# Editing a minibinder against a Bacillus XRE family regulator

The target was an XRE family transcriptional regulator from Bacillus, possibly a single domain of the full protein. The site lay in the largely helical C-terminal half of the sequence, where nonpolar and charged residues intermingle.

Target sequence: MSFGYKLKTLRKSKKLTQKELAHLLYLSQSSIARFENEEILPTSDTLNKIANFFDVSTDYLLDRPSKERNNLEKAINEAIEELKEEKTLMFLKNGDIDEETANLIKKALKNGIEYAEAMKKKE

Starting minibinder, 69 residues: SKENRKLRKALRELERLLQELPKAHENGASKEEIQKIADKFKEVGKKSDFPIVKLIAKLNTLVANMPPN

Predicted starting complex, target first:
């Protein structure tokens, strides 16, 4: 979900108008409206103020995974990038990889990448 | 060639293990049961001389150990 949607939802859960929220955060009403409509993005300082006011993390507002999941996702992405490198595929022995072997490599790469992508999705 | 047959054998074993992993998750397998599958991926990677097999095995070991969202 987008930052603007989450901000609007959090504001409405506290039964605040855009003007009231802006007043409490020392921001203009137009800034709140533009954030919620996704016309502008907040600065880091403004993001921190919003997170503190609603007692949520900036990671939640920005739809970031937890620290443990983020570390594993980085390692998975690095492995995927190594698999996509032409040197890895080109350095199979024999200048001519036979068709059966090439198809198995493509299958294994496709299946592994698809499964990793599915595990990265929230839903 | 002999090298191509060795490579295909390793890739087929990885494919078989890839079919086991989603079935285990669907059946509500314990963390220990998932770890056994991850260990099988590691063993295929250790046993192989092919860098592509080692990388595929590493990828799937990492995915098997990924916590739920």
């Amino acid at each position: 979900m987008s930052f603007g949607y989450k901000l609007k939802t959090l504001r409405k859960s506290k039964k605040l108008t855009q003007k009231e929220l802006a007043h409490l955060l020392y921001l203009s009403q137009s800034s709140i409206a533009r954030f919620e409509n996704e016309e502008i993005l907040p600065t880091s300082d403004t993001l921190n103020k919003i997170a503190n006011f609603f007692d949520v993390s900036t990671d939640y507002l920005l739809d970031r995974p937890s620290k443990e999941r983020n570390n594993l996702e980085k390692a998975i992405n690095e492995a995927i990038e190594e698999l996509k490198e032409e040197k890895t595929l080109m350095f199979l022995k024999n200048g001519d990889i036979d068709e059966e072997t090439a198809n198995l490599i493509k299958k294994a790469l496709k299946n592994g990448i698809e499964y990793a992508e599915a595990m990265k999705k929230k839903e | 060639s002999k090298e191509n047959r060795k490579l295909r054998k390793a890739l087929r074993e990885l494919e078989r293990l890839l079919q086991e992993l989603p079935k285990a998750h669907e059946n509500g397998a314990s963390k220990e049961e998932i770890q056994k599958i991850a260990d099988k991926f590691k063993e295929v990677g250790k046993k192989s001389d092919f860098p592509i097999v080692k990388l595929i095995a590493k990828l799937n070991t990492l995915v098997a150990n990924m916590p739920p969202n």

All structures and binding effects described here were computed rather than measured. Each variant was built on the best design so far, called the parent, and compared with it.

## Variant 1: L18F/T61I

L18F/T61I outperformed the starting design in silico and became the parent. The start could not be placed reliably on the target, whereas F18, in binder helix 1, now lay against target N111, G112 and Y115. I61, in binder helix 3, made no consistent contact. This suggested a role for the aromatic ring, but neither edit was tested alone.

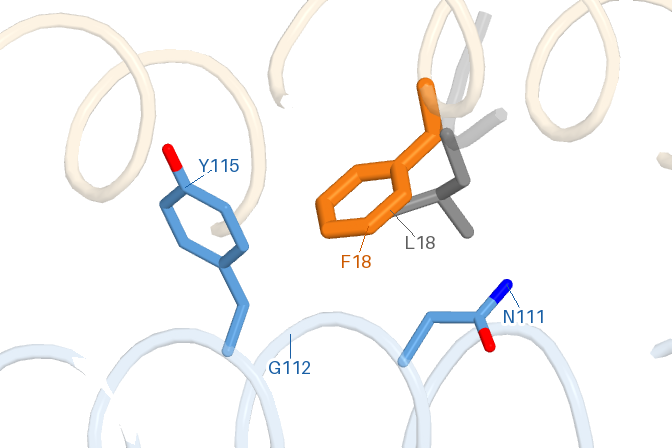
L18F, with the old side chain in gray, the new one in orange, and target N111, G112 and Y115 in blue. Each close-up shows one of several predicted models, with close polar atoms joined by dashes; the text goes by what most predictions agree on, which may be fewer bonds.

## Variant 2: N60Y

Predicted binding was stronger with N60Y, which was kept. The asparagine in helix 3 had lacked a stable partner. Tyrosine rested against target A108 and G112 and hydrogen-bonded to the A108 backbone, probably because these small residues left the main chain accessible to a longer side chain. Binder E15 lost its hydrogen bond to target N111.

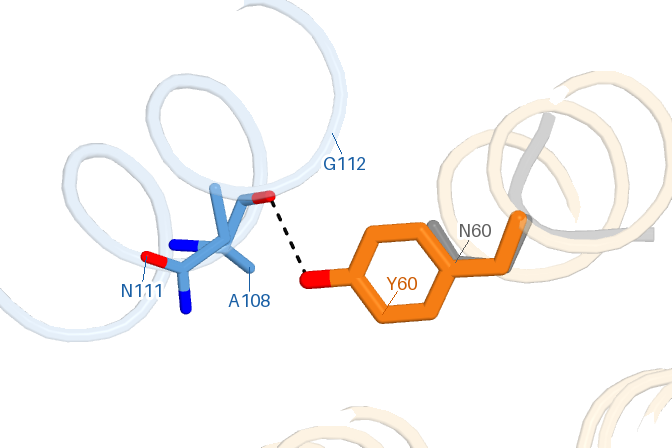
N60Y beside target A108, N111 and G112.

## Variant 3: R8K

R8K left predicted affinity about level, so the parent stayed. Lysine preserved this helix 1 position's salt bridges to target D98 and E100 but gave up arginine's hydrogen bond to T101. In this background, either positive side chain seemed to serve the acidic patch.

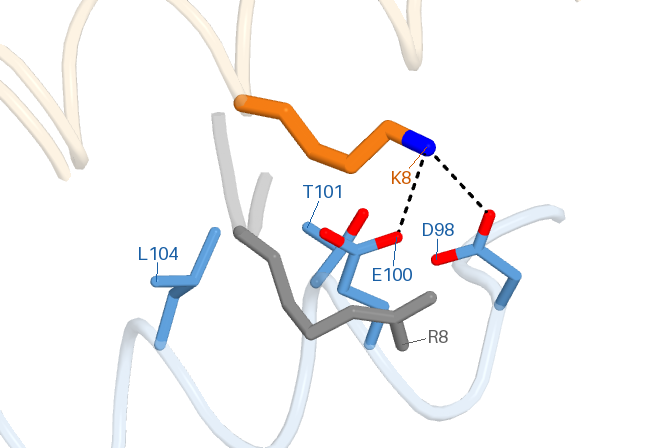
R8K near target D98, E100, T101 and L104.

## Variant 4: R8V/P22A

R8V/P22A was computed to be highly unfavorable and was dropped. The binder no longer had a reliable placement. Valine could not reproduce the salt bridges from R8 to target D98 and E100, a plausible cause, although replacing binder P22, which had touched target Y115, may also have mattered.

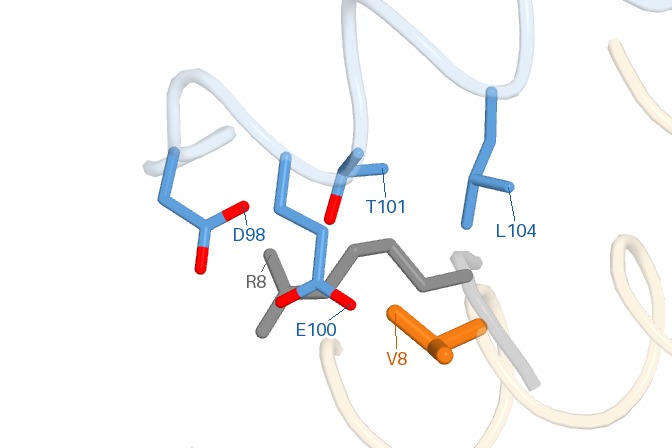
R8V with target D98, E100, T101 and L104.

## Variant 5: L59R

Predicted affinity fell with L59R, and leucine was retained. It had nestled against target I76 and G112, while arginine instead formed salt bridges with E78 and E82. The new charge pairs apparently did not repay the loss of nonpolar packing from binder helix 3.

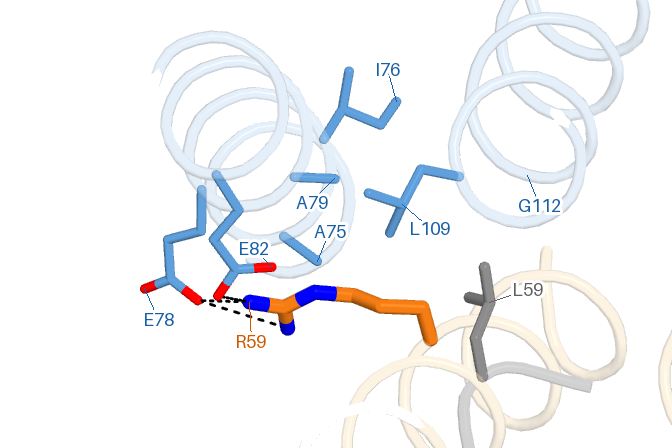
L59R among target I76, E78, E82 and G112.

## Variant 6: L7Y/R12N

L7Y/R12N made little difference in silico and was not adopted. Binder Y7 kept leucine's contact with target T101 and added I97. Binder N12 lost arginine's salt bridge to target E100 and only grazed L104. A gain and a loss may have cancelled, or both edits may have mattered little.

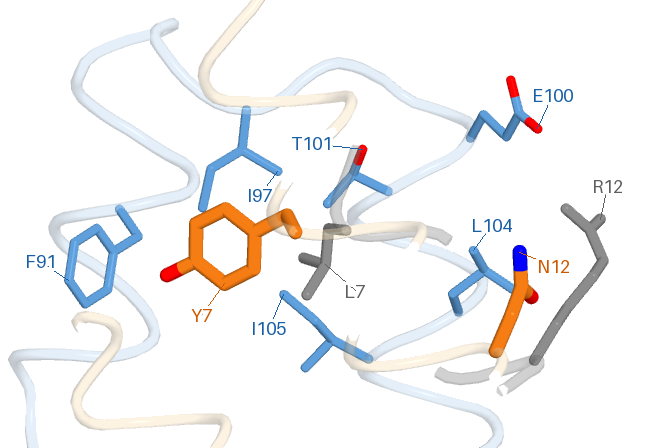
L7Y/R12N alongside target I97, E100, T101 and L104.

## Variant 7: L55K

The modelled interaction got stronger with L55K, which was carried forward. Leucine had merely brushed target A79, whereas lysine lay along L83 and formed a salt bridge with E86. Its hydrocarbon stem and charged tip likely suited this boundary between nonpolar and acidic surface. Binder I56 and L59 also gained contacts with target L83 and A79, respectively.

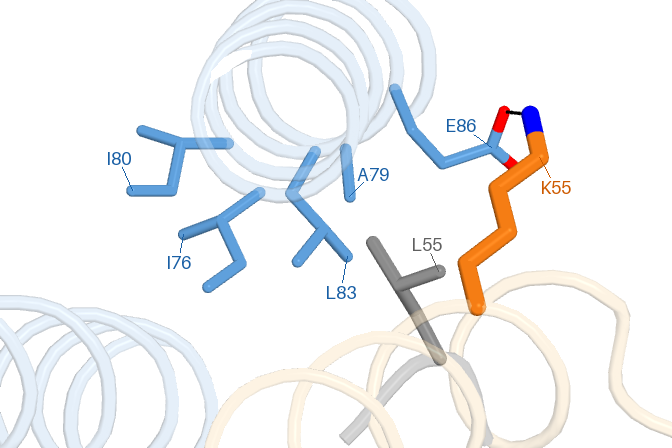
L55K next to target A79, L83 and E86.

## Variant 8: V63I

V63I was computed to be roughly neutral, and the parent stood. Valine already met target I76 and Y115, and the larger isoleucine also reached G112 and A116. Losses elsewhere, including the hydrogen bond from binder E15 to target N111, may have offset the extra packing.

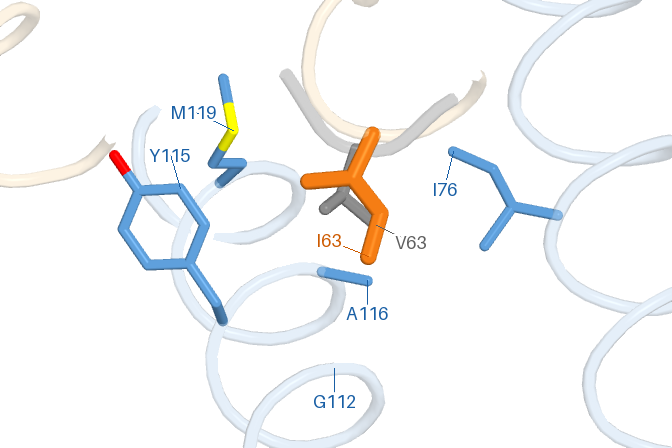
V63I amid target I76, G112, Y115 and A116.

## Variant 9: M66D/P68H

The loop edits M66D/P68H underperformed in silico and were discarded. Binder M66 had sat among target L72, I76, A116 and M119, and aspartate traded these contacts for a salt bridge to target R69. Binder H68 engaged target E123 more fully than proline had. Vacating the hydrophobic patch seemed the likelier cost, though the edits were not separated.

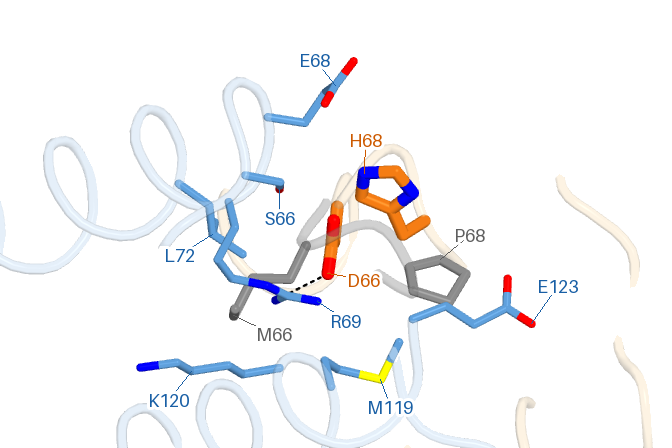
M66D/P68H with target R69, L72, M119 and E123.

## Variant 10: N65L/P68L

Predicted binding was essentially unchanged by N65L/P68L, so neither edit was kept. Binder L65 only skimmed target L72, as asparagine had, and binder L68 lost proline's faint contact with target E123. Neither leucine appeared to find much surface to bury.

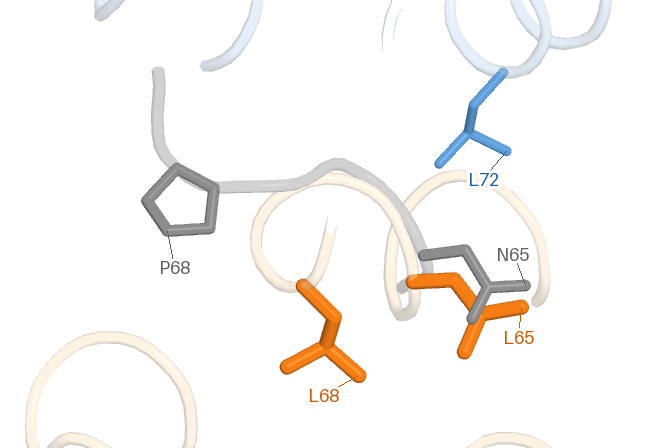
N65L/P68L near target L72, with the old binder superimposed on the new pose.

## Variant 11: R8K

Tried again on the parent that now carried K55, R8K raised predicted affinity sharply and was adopted. Lysine held the salt bridges to target D98 and E100 while losing contact with T101 and L104, which hardly explained the gain. Farther away, binder P51 met target E86, binder K58 formed a salt bridge with target E82, and binder L59 reached target G112. Given the earlier neutral result, K8 may have let helix 3 settle better only once K55 was present.

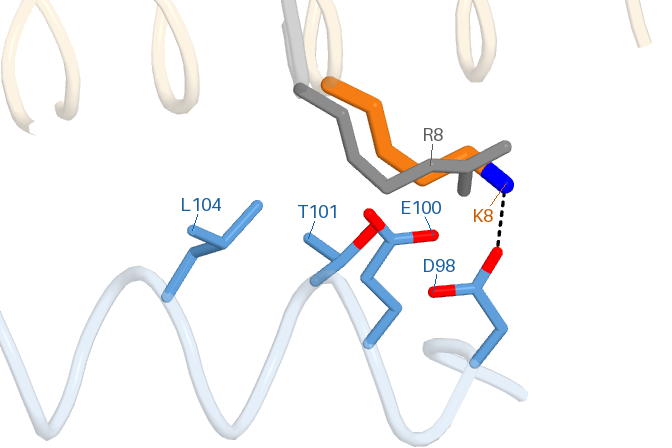
R8K beside target D98, E100, T101 and L104.

## Variant 12: K8I/K55Q

With K8I/K55Q the modelled interaction got much weaker, and both lysines stayed. Binder I8 still touched target E100 and binder Q55 leaned on target L83, but the salt bridges to D98, E100 and E86 were gone. Lost charge pairing was the probable cause, with each edit's share unknown.

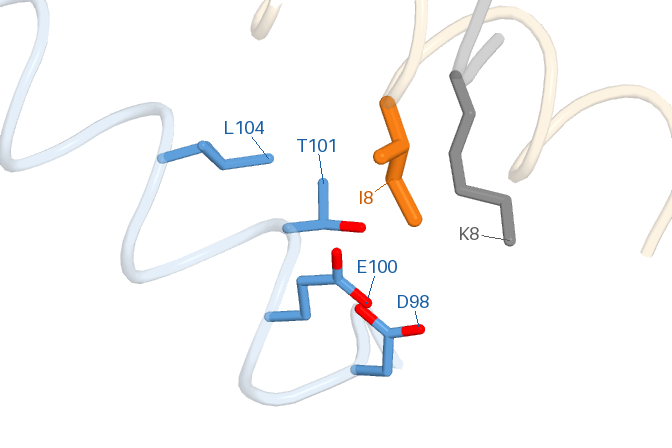
K8I near target D98, E100, T101 and L104.

## Variant 13: E15M

E15M underperformed by a wide margin in silico and was rejected. Glutamate in helix 1 had contacted target K107 and hydrogen-bonded to N111. Methionine touched K107 and A108 but lacked that bond and any charge to complement the lysine. Binder P51 and I52 also lost contact with target E86, suggesting that the effect spread to helix 3.

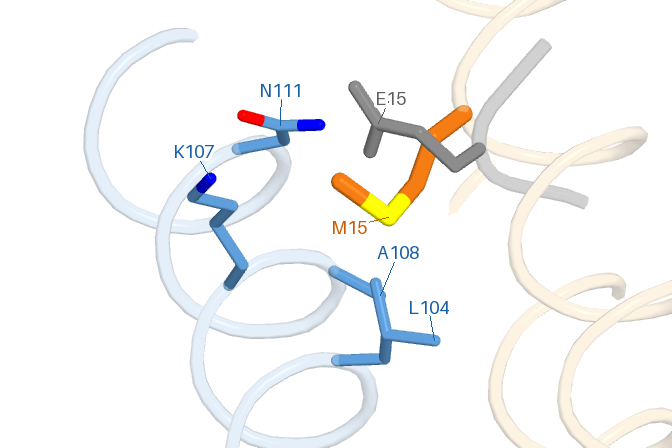
E15M alongside target K107, A108 and N111.

## Variant 14: H25R/M66L

H25R/M66L was computed to be favorable and became the parent. Binder R25 kept histidine's hydrogen bond and packing with target Y115. Binder L66 still covered target L72, I76, A116 and M119, though no longer E73 or K120. The binder's terminal N69 gained hydrogen bonds to the backbone of target M119 and K120. A better seated tail may explain the gain, which could not be assigned to either edit.

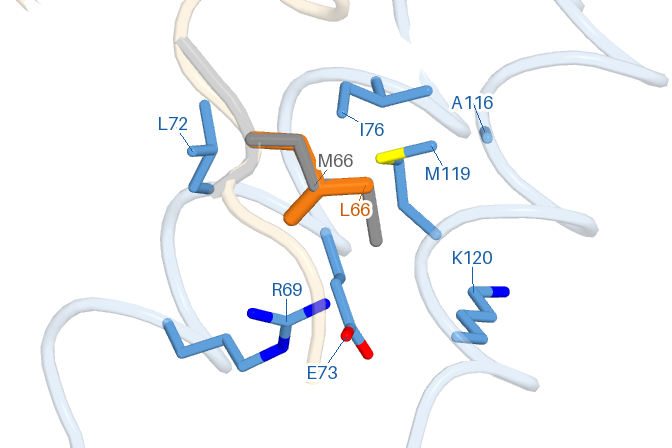
M66L among target L72, I76, A116 and M119.

## Variant 15: Q19Y/L59V

Predicted binding was weaker for Q19Y/L59V, which was set aside. Binder Y19 hydrogen-bonded to target N111, which glutamine had scarcely reached, while binder E15 lost its bond to that residue. At binder position 59, contacts shifted from target A79, I80 and G112 to A75 and I76. Competition for N111 or valine's shorter reach could each have contributed.

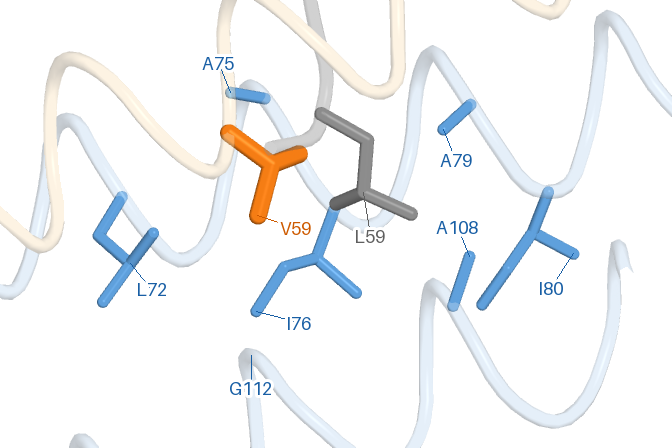
L59V with target A75, I76, A79, I80 and G112.

## Variant 16: P67F

P67F lowered predicted affinity, so proline remained. The backbone of binder P67 had hydrogen-bonded to target R69, whereas phenylalanine simply rested against it, and binder P68 lost contact with target M119. Proline's rigidity may have held the loop in a shape that supported those contacts.

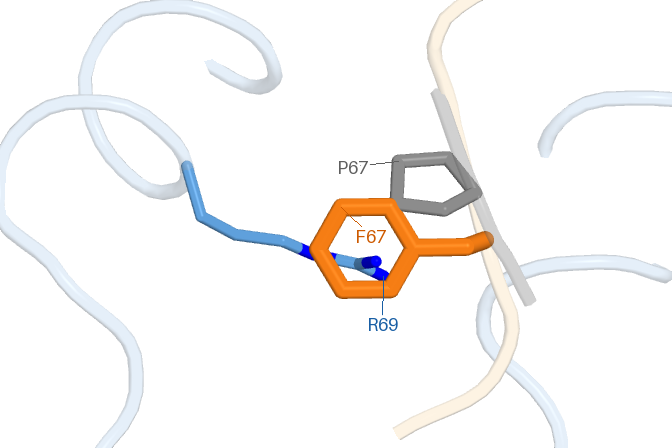
P67F next to target R69.

## The final design

The best design was variant 14, carrying R8K/L18F/H25R/L55K/N60Y/T61I/M66L. Its predicted binding was far stronger than that of the start, and its interface was modelled with confidence.

Final sequence: SKENRKLKKALRELERLFQELPKARENGASKEEIQKIADKFKEVGKKSDFPIVKKIAKLYILVANLPPN

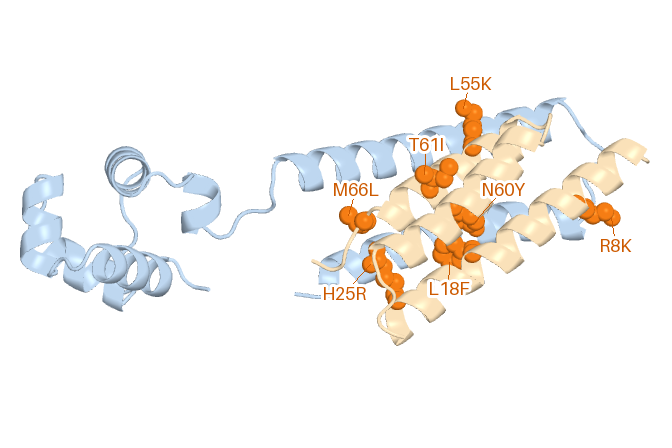
The final complex, with the target in pale blue, the binder in pale orange, and side chains that differ from the start as orange spheres.

## What this target wants from a binder

On binder helix 1, the predictions favored a positive residue at position 8 facing target D98 and E100, with lysine preferred once K55 was present. They also favored glutamate at 15 beside target K107 and N111. Binder F18 and R25 both met target Y115, though each arrived with another edit.

On helix 3, they favored lysine at 55 near target E82, L83 and E86, leucine at 59 against target A79, I80 and G112, and tyrosine at 60 over target A108 and N111. Binder I52, I56, L62 and V63 supplied further nonpolar packing. In the tail, the favored designs had a hydrophobic residue at 66 and proline at 67.

The predictions argued against methionine at 15, arginine at 59 and phenylalanine at 67. Paired edits also cautioned, less directly, against removing the charges at 8 and 55, shortening 59 or placing an acid at 66. New salt bridges were not favored where they displaced nonpolar packing, and an edit computed as neutral was worth revisiting after the parent changed.